# Designing a minibinder against a Thermoflavimicrobium DUF2487 family protein

Target sequence: MGIMRLMDMNTTEWQQFAPYIDTLCIPISSFSLQEKQLNRLQAQRVEQITKRFEKKLMGRVLLLPPISYVGKDSSVFLSYLNEVMTDLSQLSFHYLILVIDGQYKYIEEVDLTHLSFMDSVVHMVPTIEAELDEAAKEEMIDQEIMKLYNKTLKIWQTNI

Starting binder: MSLEERREKVIKMAKEIFRKIKKGELSDKERKRAYKKLTKEAYEAFGKSFMEVAFSVLLEVIAE

A model of the two together, with the target as the first chain:
């Protein structure tokens, strides 16, 4: 199977496919355990979107494990993300795709222009209302996957 | 040229590009340029299925 996910590949698969992978996908999502309640619905949706998105782009996109931050200091998280992305930009990846839980609005304004990626996508995933029936929720997820796919296809075709 | 001829040309182009990458013959800049051209032409020839076609070709080259 041609799935390129950091946590699922073995060393032999990586050696075979790494020269062909030029695009990183980083999910950014959050969870809460406040009052010992399991609050992770948007994180699960970001995961569903990114895994299904990567499957559509077999062999060219590496899906990284999600990055999350449950603290309240946005400057701390932005600095951490910047350090991560700076390090990764030095590794022969041309494109960066951020798929972000829409609750992290301050990340949408992250400055990527100092990084060596050729182009990037910053995709904010809107909150999917819990009250919707399952068919409606699934349709919204499919729409997000197709938006992300089309944005990626565009940067792959139009940038020098 | 016919659609079938265009598709055959894209498959040949993909094989050539992937073989050069396998052999380490493309610089980072050359790979970027080759991928941009391949992506455009493969999409024009195969539409939304182009990634499945490209991956199938890649698997063939890796197995060589």
């Amino acid at each position: 199977m041609g799935i390129m996910r950091l946590m699922d590949m073995n060393t032999t698969e990586w050696q075979q496919f790494a020269p062909y992978i030029d695009t990183l996908c980083i999910p950014i999502s959050s969870f809460s355990l406040q009052e010992k309640q399991l609050n992770r619905l948007q994180a699960q949706r970001v995961e569903q979107i990114t895994k299904r998105f990567e499957k559509k782009l077999m062999g060219r996109v590496l899906l990284l494990p999600p990055i999350s931050y449950v603290g309240k200091d946005s400057s701390v998280f932005l600095s951490y993300l910047n350090e991560v992305m700076t390090d990764l930009s030095q590794l022969s990846f041309h494109y960066l795709i951020l798929v972000i839980d829409g609750q992290y609005k301050y990340i949408e304004e992250v400055d990527l222009t100092h990084l060596s990626f050729m182009d990037s996508v910053v995709h904010m995933v809107p909150t999917i209302e819990a009250e919707l029936d399952e068919a409606a929720k699934e349709e919204m997820i499919d729409q997000e996957i197709m938006k992300l796919y089309n944005k990626t296809l565009k940067i792959w075709q139009t940038n020098i | 040229m016919s659609l079938e001829e265009r598709r055959e040309k894209v498959i040949k182009m993909a094989k050539e590009i992937f073989r050069k990458i396998k052999k380490g013959e493309l610089s980072d800049k050359e790979r970027k340029r080759a991928y941009k051209k391949l992506t455009k032409e493969a999409y024009e020839a195969f539409g939304k299925s182009f990634m499945e076609v490209a991956f199938s070709v890649l698997l063939e080259v890796i197995a060589e």

All structures here are predictions, and every binding outcome is computed from them rather than measured.

## I62Y

Q: Binder Ile62, in helix 3, rests against the target's Gln16, Phe17 and Tyr20. What happens with tyrosine in its place?

A: The candidate ranks far lower than the starting design, our reference. No reliable pose emerges, so new contacts cannot be read. A large, rigid ring may not fit where the compact isoleucine does.

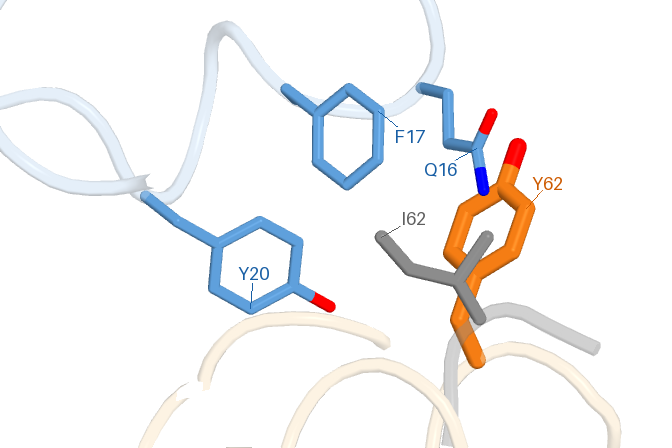
I62Y beside target Gln16, Phe17 and Tyr20, with the old side chain gray, the new one orange and target residues blue. The close-ups each come from a single predicted structure, whose polar contacts are dashed; the discussion ignores those that don't recur across predictions.

## E52I

Q: Binder Glu52, also in helix 3, lies against target Met58. How does isoleucine compare?

A: The swap is predicted to be neutral and is not kept. Ile52 only grazes Met58, and binder Thr39 loses its packing with target Gln157. Glutamate's charge appears dispensable here.

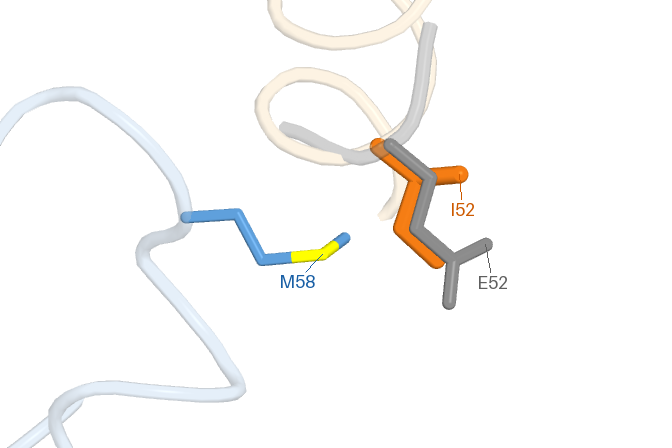
E52I with target Met58.

## E52Y

Q: What if the same glutamate, next to target Met58, becomes tyrosine?

A: Predicted affinity decreases sharply, and the binder's placement becomes uncertain. Since isoleucine is tolerated, the ring's bulk is a likelier cause than the lost charge.

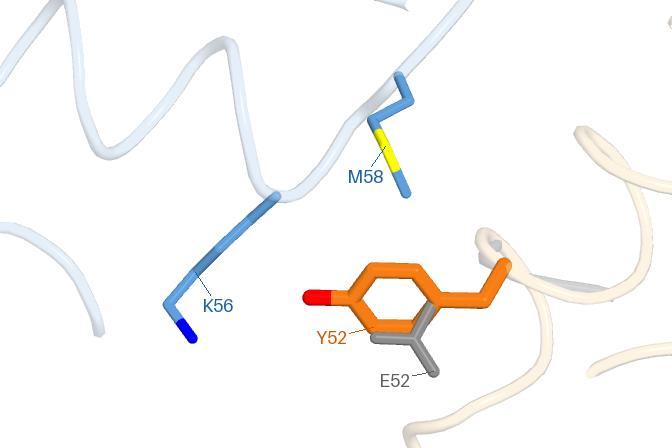
E52Y laid onto the reference pose, with target Lys56 and Met58.

## I21Y

Q: In helix 1, binder Ile21 contacts target Pro19 and Tyr20. What does tyrosine do here?

A: It is predicted to be strongly deleterious. There is no dependable pose to inspect, but the longer side chain may crowd this part of the target.

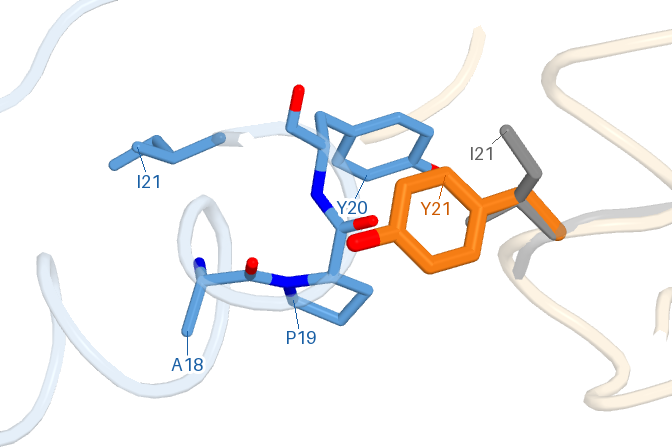
I21Y laid onto the reference pose, with target Ala18, Pro19, Tyr20 and Ile21.

## I62F

Q: Phenylalanine is tyrosine without the hydroxyl. How does it fare in place of binder Ile62, against target Gln16, Phe17 and Tyr20?

A: This candidate also ranks far lower, again without a trustworthy pose. The two results at this position suggest that the ring itself is the obstacle.

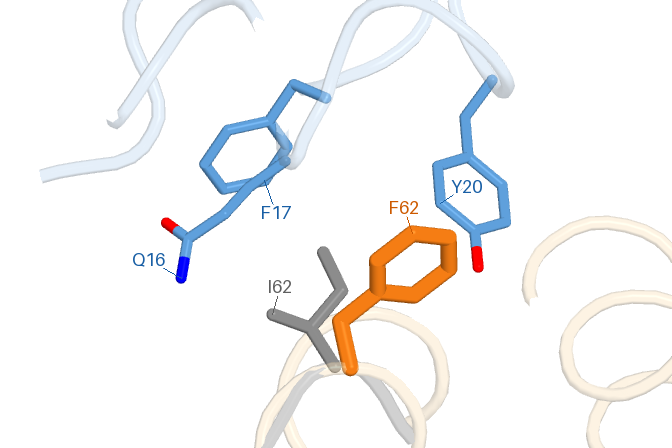
I62F laid onto the reference pose, with target Gln16, Phe17 and Tyr20.

## F55I

Q: Binder Phe55, in helix 3, reaches target Gly2, Met4, Phe17, Met58 and Gly59. What follows from a swap to isoleucine?

A: The modelled interface deteriorates. Ile55 keeps Met58 and picks up target Leu57 but gives up the other partners. It probably cannot span a patch that the broad, flat ring covers.

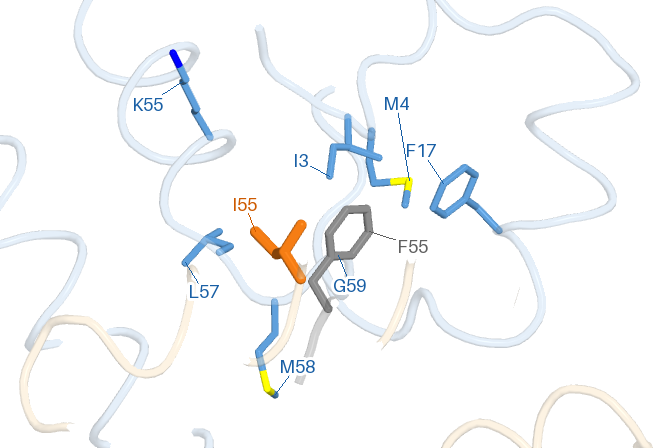
F55I with target residues including Met4, Phe17, Leu57, Met58 and Gly59.

## K48M

Q: Binder Lys48, in the loop before helix 3, only brushes target Met146 and Tyr149. What does methionine change?

A: Predicted affinity increases, and K48M becomes the reference. Met48 packs against both residues, and its backbone forms a hydrogen bond to Tyr149. The gain could come from that bond or from removing lysine's positive charge, so the packing need not be the cause.

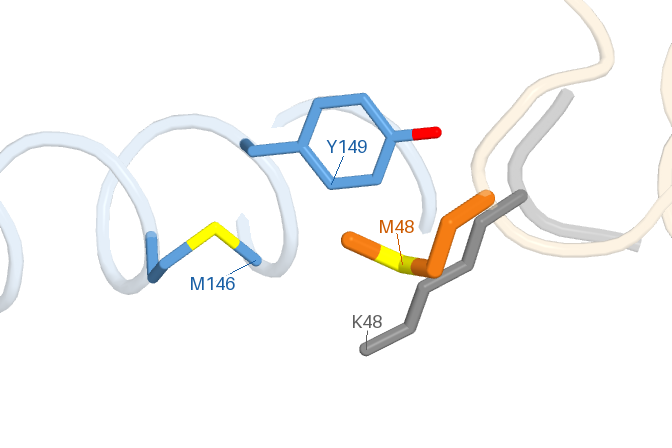
K48M with target Met146 and Tyr149.

## F50M

Q: Binder Phe50, early in helix 3, sits against target Leu153. How does the complex respond to methionine?

A: The swap is predicted to destabilize it greatly. Met50 contacts target Arg60 instead, and binder Met51 moves from target Leu57 toward Gly59 and Arg60. Binder Ser49 gains a backbone hydrogen bond to target Tyr149, but Met48 stops packing there, and binder Arg31 loses its bond to the backbone of target Pro19. The rigid ring may hold this region in register.

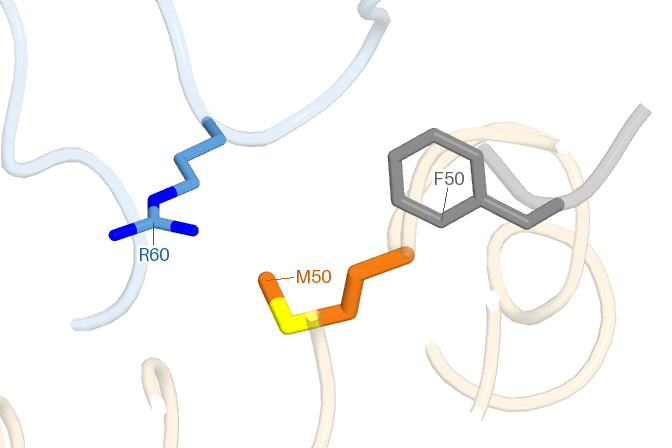
F50M with target Arg60, the old binder laid onto the new pose.

## L58F

Q: Binder Leu58, in helix 3, meets target Phe17 and Tyr20. What is the effect of phenylalanine?

A: Predicted affinity falls steeply. Phe58 keeps both partners and adds target Met4, Met58 and Gly59, while binder Met51 and Ala54 also gain contacts. However, binder Phe55 loses target Gly2 and Phe17. The new ring seems to compete for Phe55's patch, so touching more of the target need not mean fitting it better.

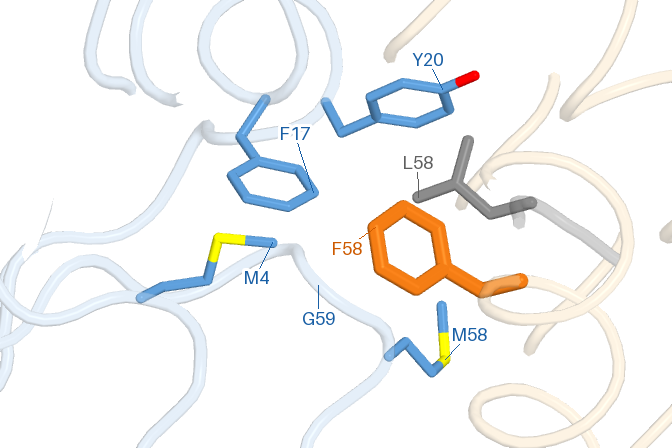
L58F with target Met4, Phe17, Tyr20, Met58 and Gly59.

## K36R

Q: In the current reference, Lys36 of binder helix 2 hydrogen-bonds to the target's Thr158 backbone and to Asn159, which it also packs against. What about arginine?

A: The ranking is essentially unchanged, and lysine stays. Arg36 lies against target Gln157 and Asn159 without those bonds. Either the packing compensates or the bonds contribute little.

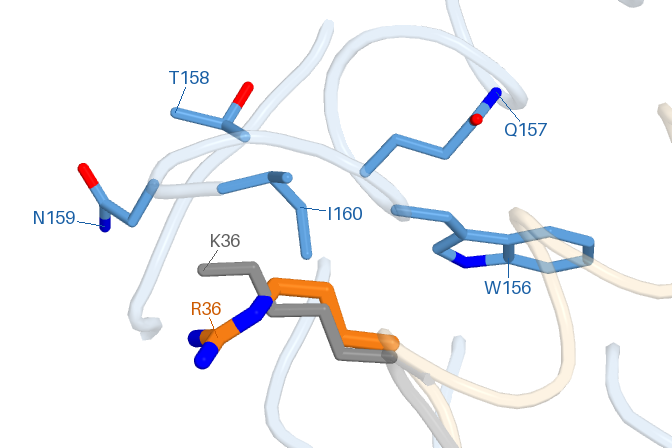
K36R with target Trp156, Gln157, Thr158, Asn159 and Ile160.

## A54L

Q: Binder Ala54, in helix 3, has no consistent contact with the target. What happens when it becomes leucine?

A: The candidate ranks higher, making K48M + A54L the reference. Leu54 has no consistent target contact either, so the contacts do not explain the gain. Better packing within the binder is one possibility.

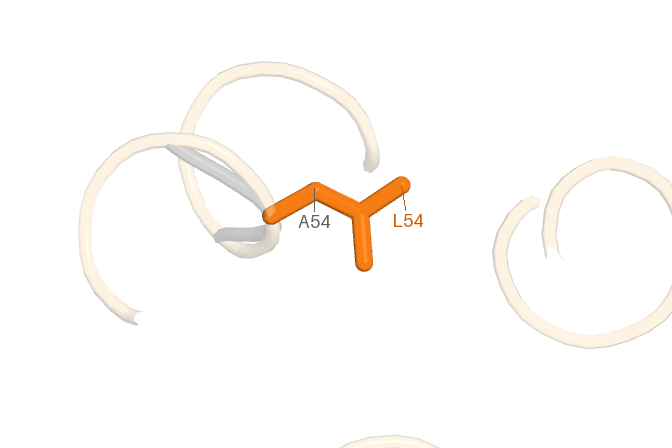
A54L, with no target residue close enough to be drawn.

## K22N

Q: Binder Lys22, in helix 1, hydrogen-bonds through its backbone to target Tyr20. How does asparagine perform?

A: The modelled interface deteriorates badly. Asn22 makes a side-chain hydrogen bond to Tyr20, but the backbone bonds from binder positions 18 and 22 disappear. The short polar side chain may disturb how this helix holds Tyr20.

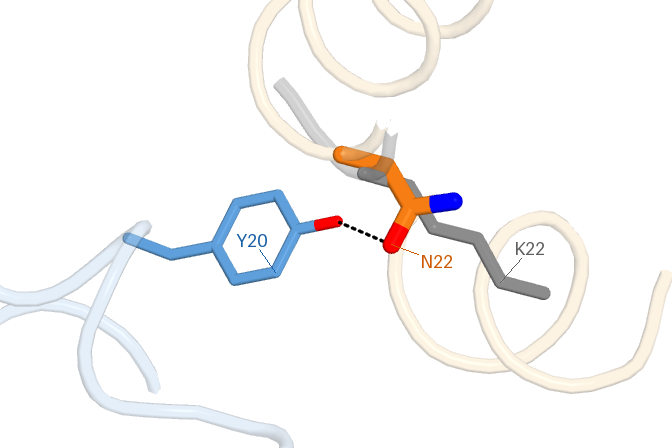
K22N with target Tyr20.

## M48E

Q: Binder Met48 packs against target Met146 and Tyr149, with a backbone hydrogen bond to the latter. What does glutamate do in this loop?

A: Predicted affinity holds about level, and methionine is retained. Glu48 keeps the backbone bond but not the packing, which suggests that hydrophobic contact is optional here. Elsewhere, binder Lys32 loses target His94, and binder Lys36 shifts its bond from the backbone of target Asn159 to the side chain.

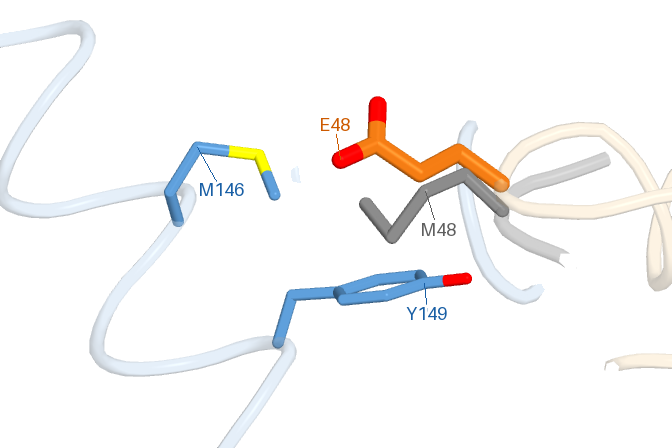
M48E with target Met146 and Tyr149.

## F18M

Q: Binder Phe18, in helix 1, both packs against target Tyr20 and bonds to it through the backbone. What if it becomes methionine?

A: The swap is predicted to be highly deleterious. Met18 preserves both interactions, yet binder Arg31 and Lys36 lose hydrogen bonds to the backbones of target Pro19 and Asn159, respectively, and binder Met48 leaves target Met146. Such scattered losses suggest that the ring helps set the binder's shape or orientation.

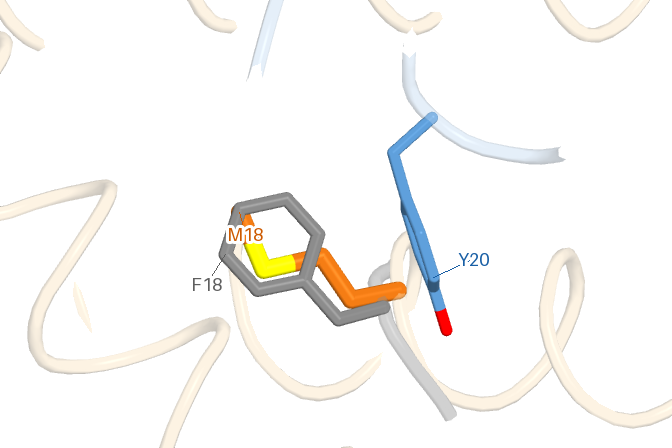
F18M with target Tyr20.

## M48Q

Q: How does uncharged, polar glutamine compare with binder Met48 against target Met146 and Tyr149?

A: It ranks about the same, leaving the reference in place. Gln48 keeps only the backbone bond to Tyr149, and binder Lys36 loses its bond to the target's Asn159 backbone. Methionine, glutamate and glutamine all make the Tyr149 bond and all lack lysine's positive charge, either of which could explain their similar standing.

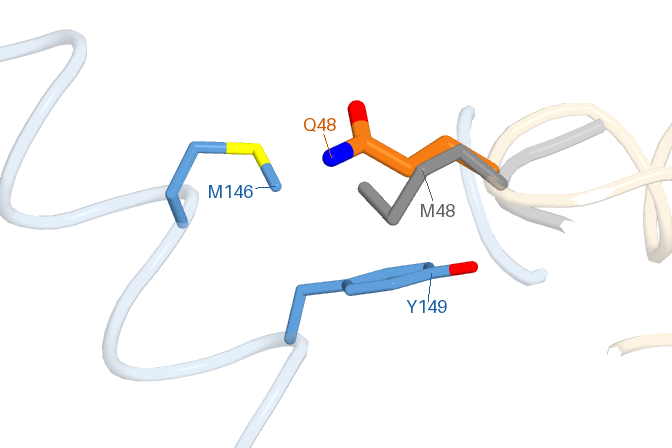
M48Q with target Met146 and Tyr149.

## K32Y

Q: Binder Lys32, in helix 2, lies along target His94 and Met118. What comes of tyrosine here?

A: It is predicted to stabilize the complex and joins the reference. Tyr32 keeps both partners and adds target Tyr95. Binder Lys36 trades its bond to the target's Asn159 backbone for bonds to Tyr95 and the backbones of Ile155 and Trp156. The ring probably suits this aromatic and methionine surface, and the rearranged lysine may also help.

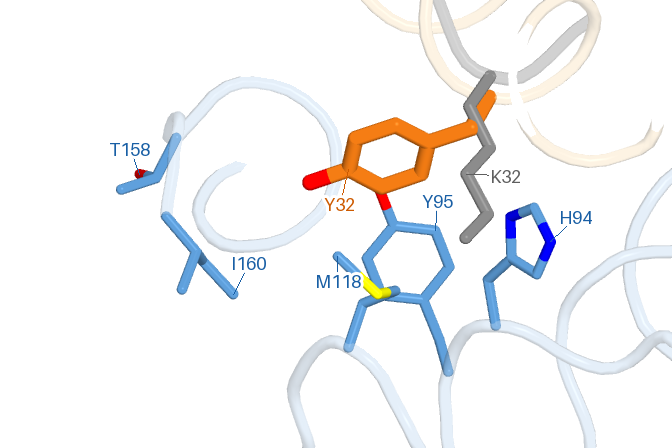
K32Y with target His94, Tyr95, Met118, Thr158 and Ile160.

## What the target asks of a binder

The best design, K32Y + K48M + A54L, ranks far higher than the start and has a confidently predicted interface.

Final sequence: MSLEERREKVIKMAKEIFRKIKKGELSDKERYRAYKKLTKEAYEAFGMSFMEVLFSVLLEVIAE

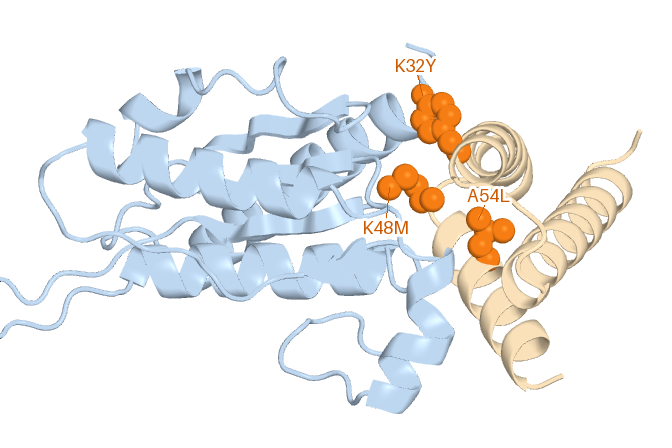
The final complex, with the target pale blue, the binder pale orange and side chains that differ from the start as orange spheres.

Around target Phe17, Pro19 and Tyr20, the predictions favor keeping the binder's aliphatic Ile21, Leu58 and Ile62, along with Lys22 and its backbone bond. They favor rings at other binder positions: Phe18 against Tyr20, Phe50 against Leu153, Phe55 across the Met4, Phe17 and Met58 patch, and Tyr32 against His94, Tyr95 and Met118. Binder Arg31, Tyr35 and Thr39 supply further modelled hydrogen bonds, and Tyr43, Met51 and Leu59 add packing, though none of these is varied.

Elsewhere the binder has more latitude. Position 36 accepts lysine or arginine, and 52 accepts glutamate or isoleucine. At 48, methionine is preferred to lysine, with glutamate and glutamine doing about as well as methionine. Leucine is preferred to alanine at 54, despite making no consistent contact.

The predictions argue against the rings tried at 21, 52, 58 and 62, against asparagine at 22, and against trading the phenylalanines at 18, 50 and 55 for the aliphatic or flexible side chains tested. They favor a shape matched to each patch over added bulk alone.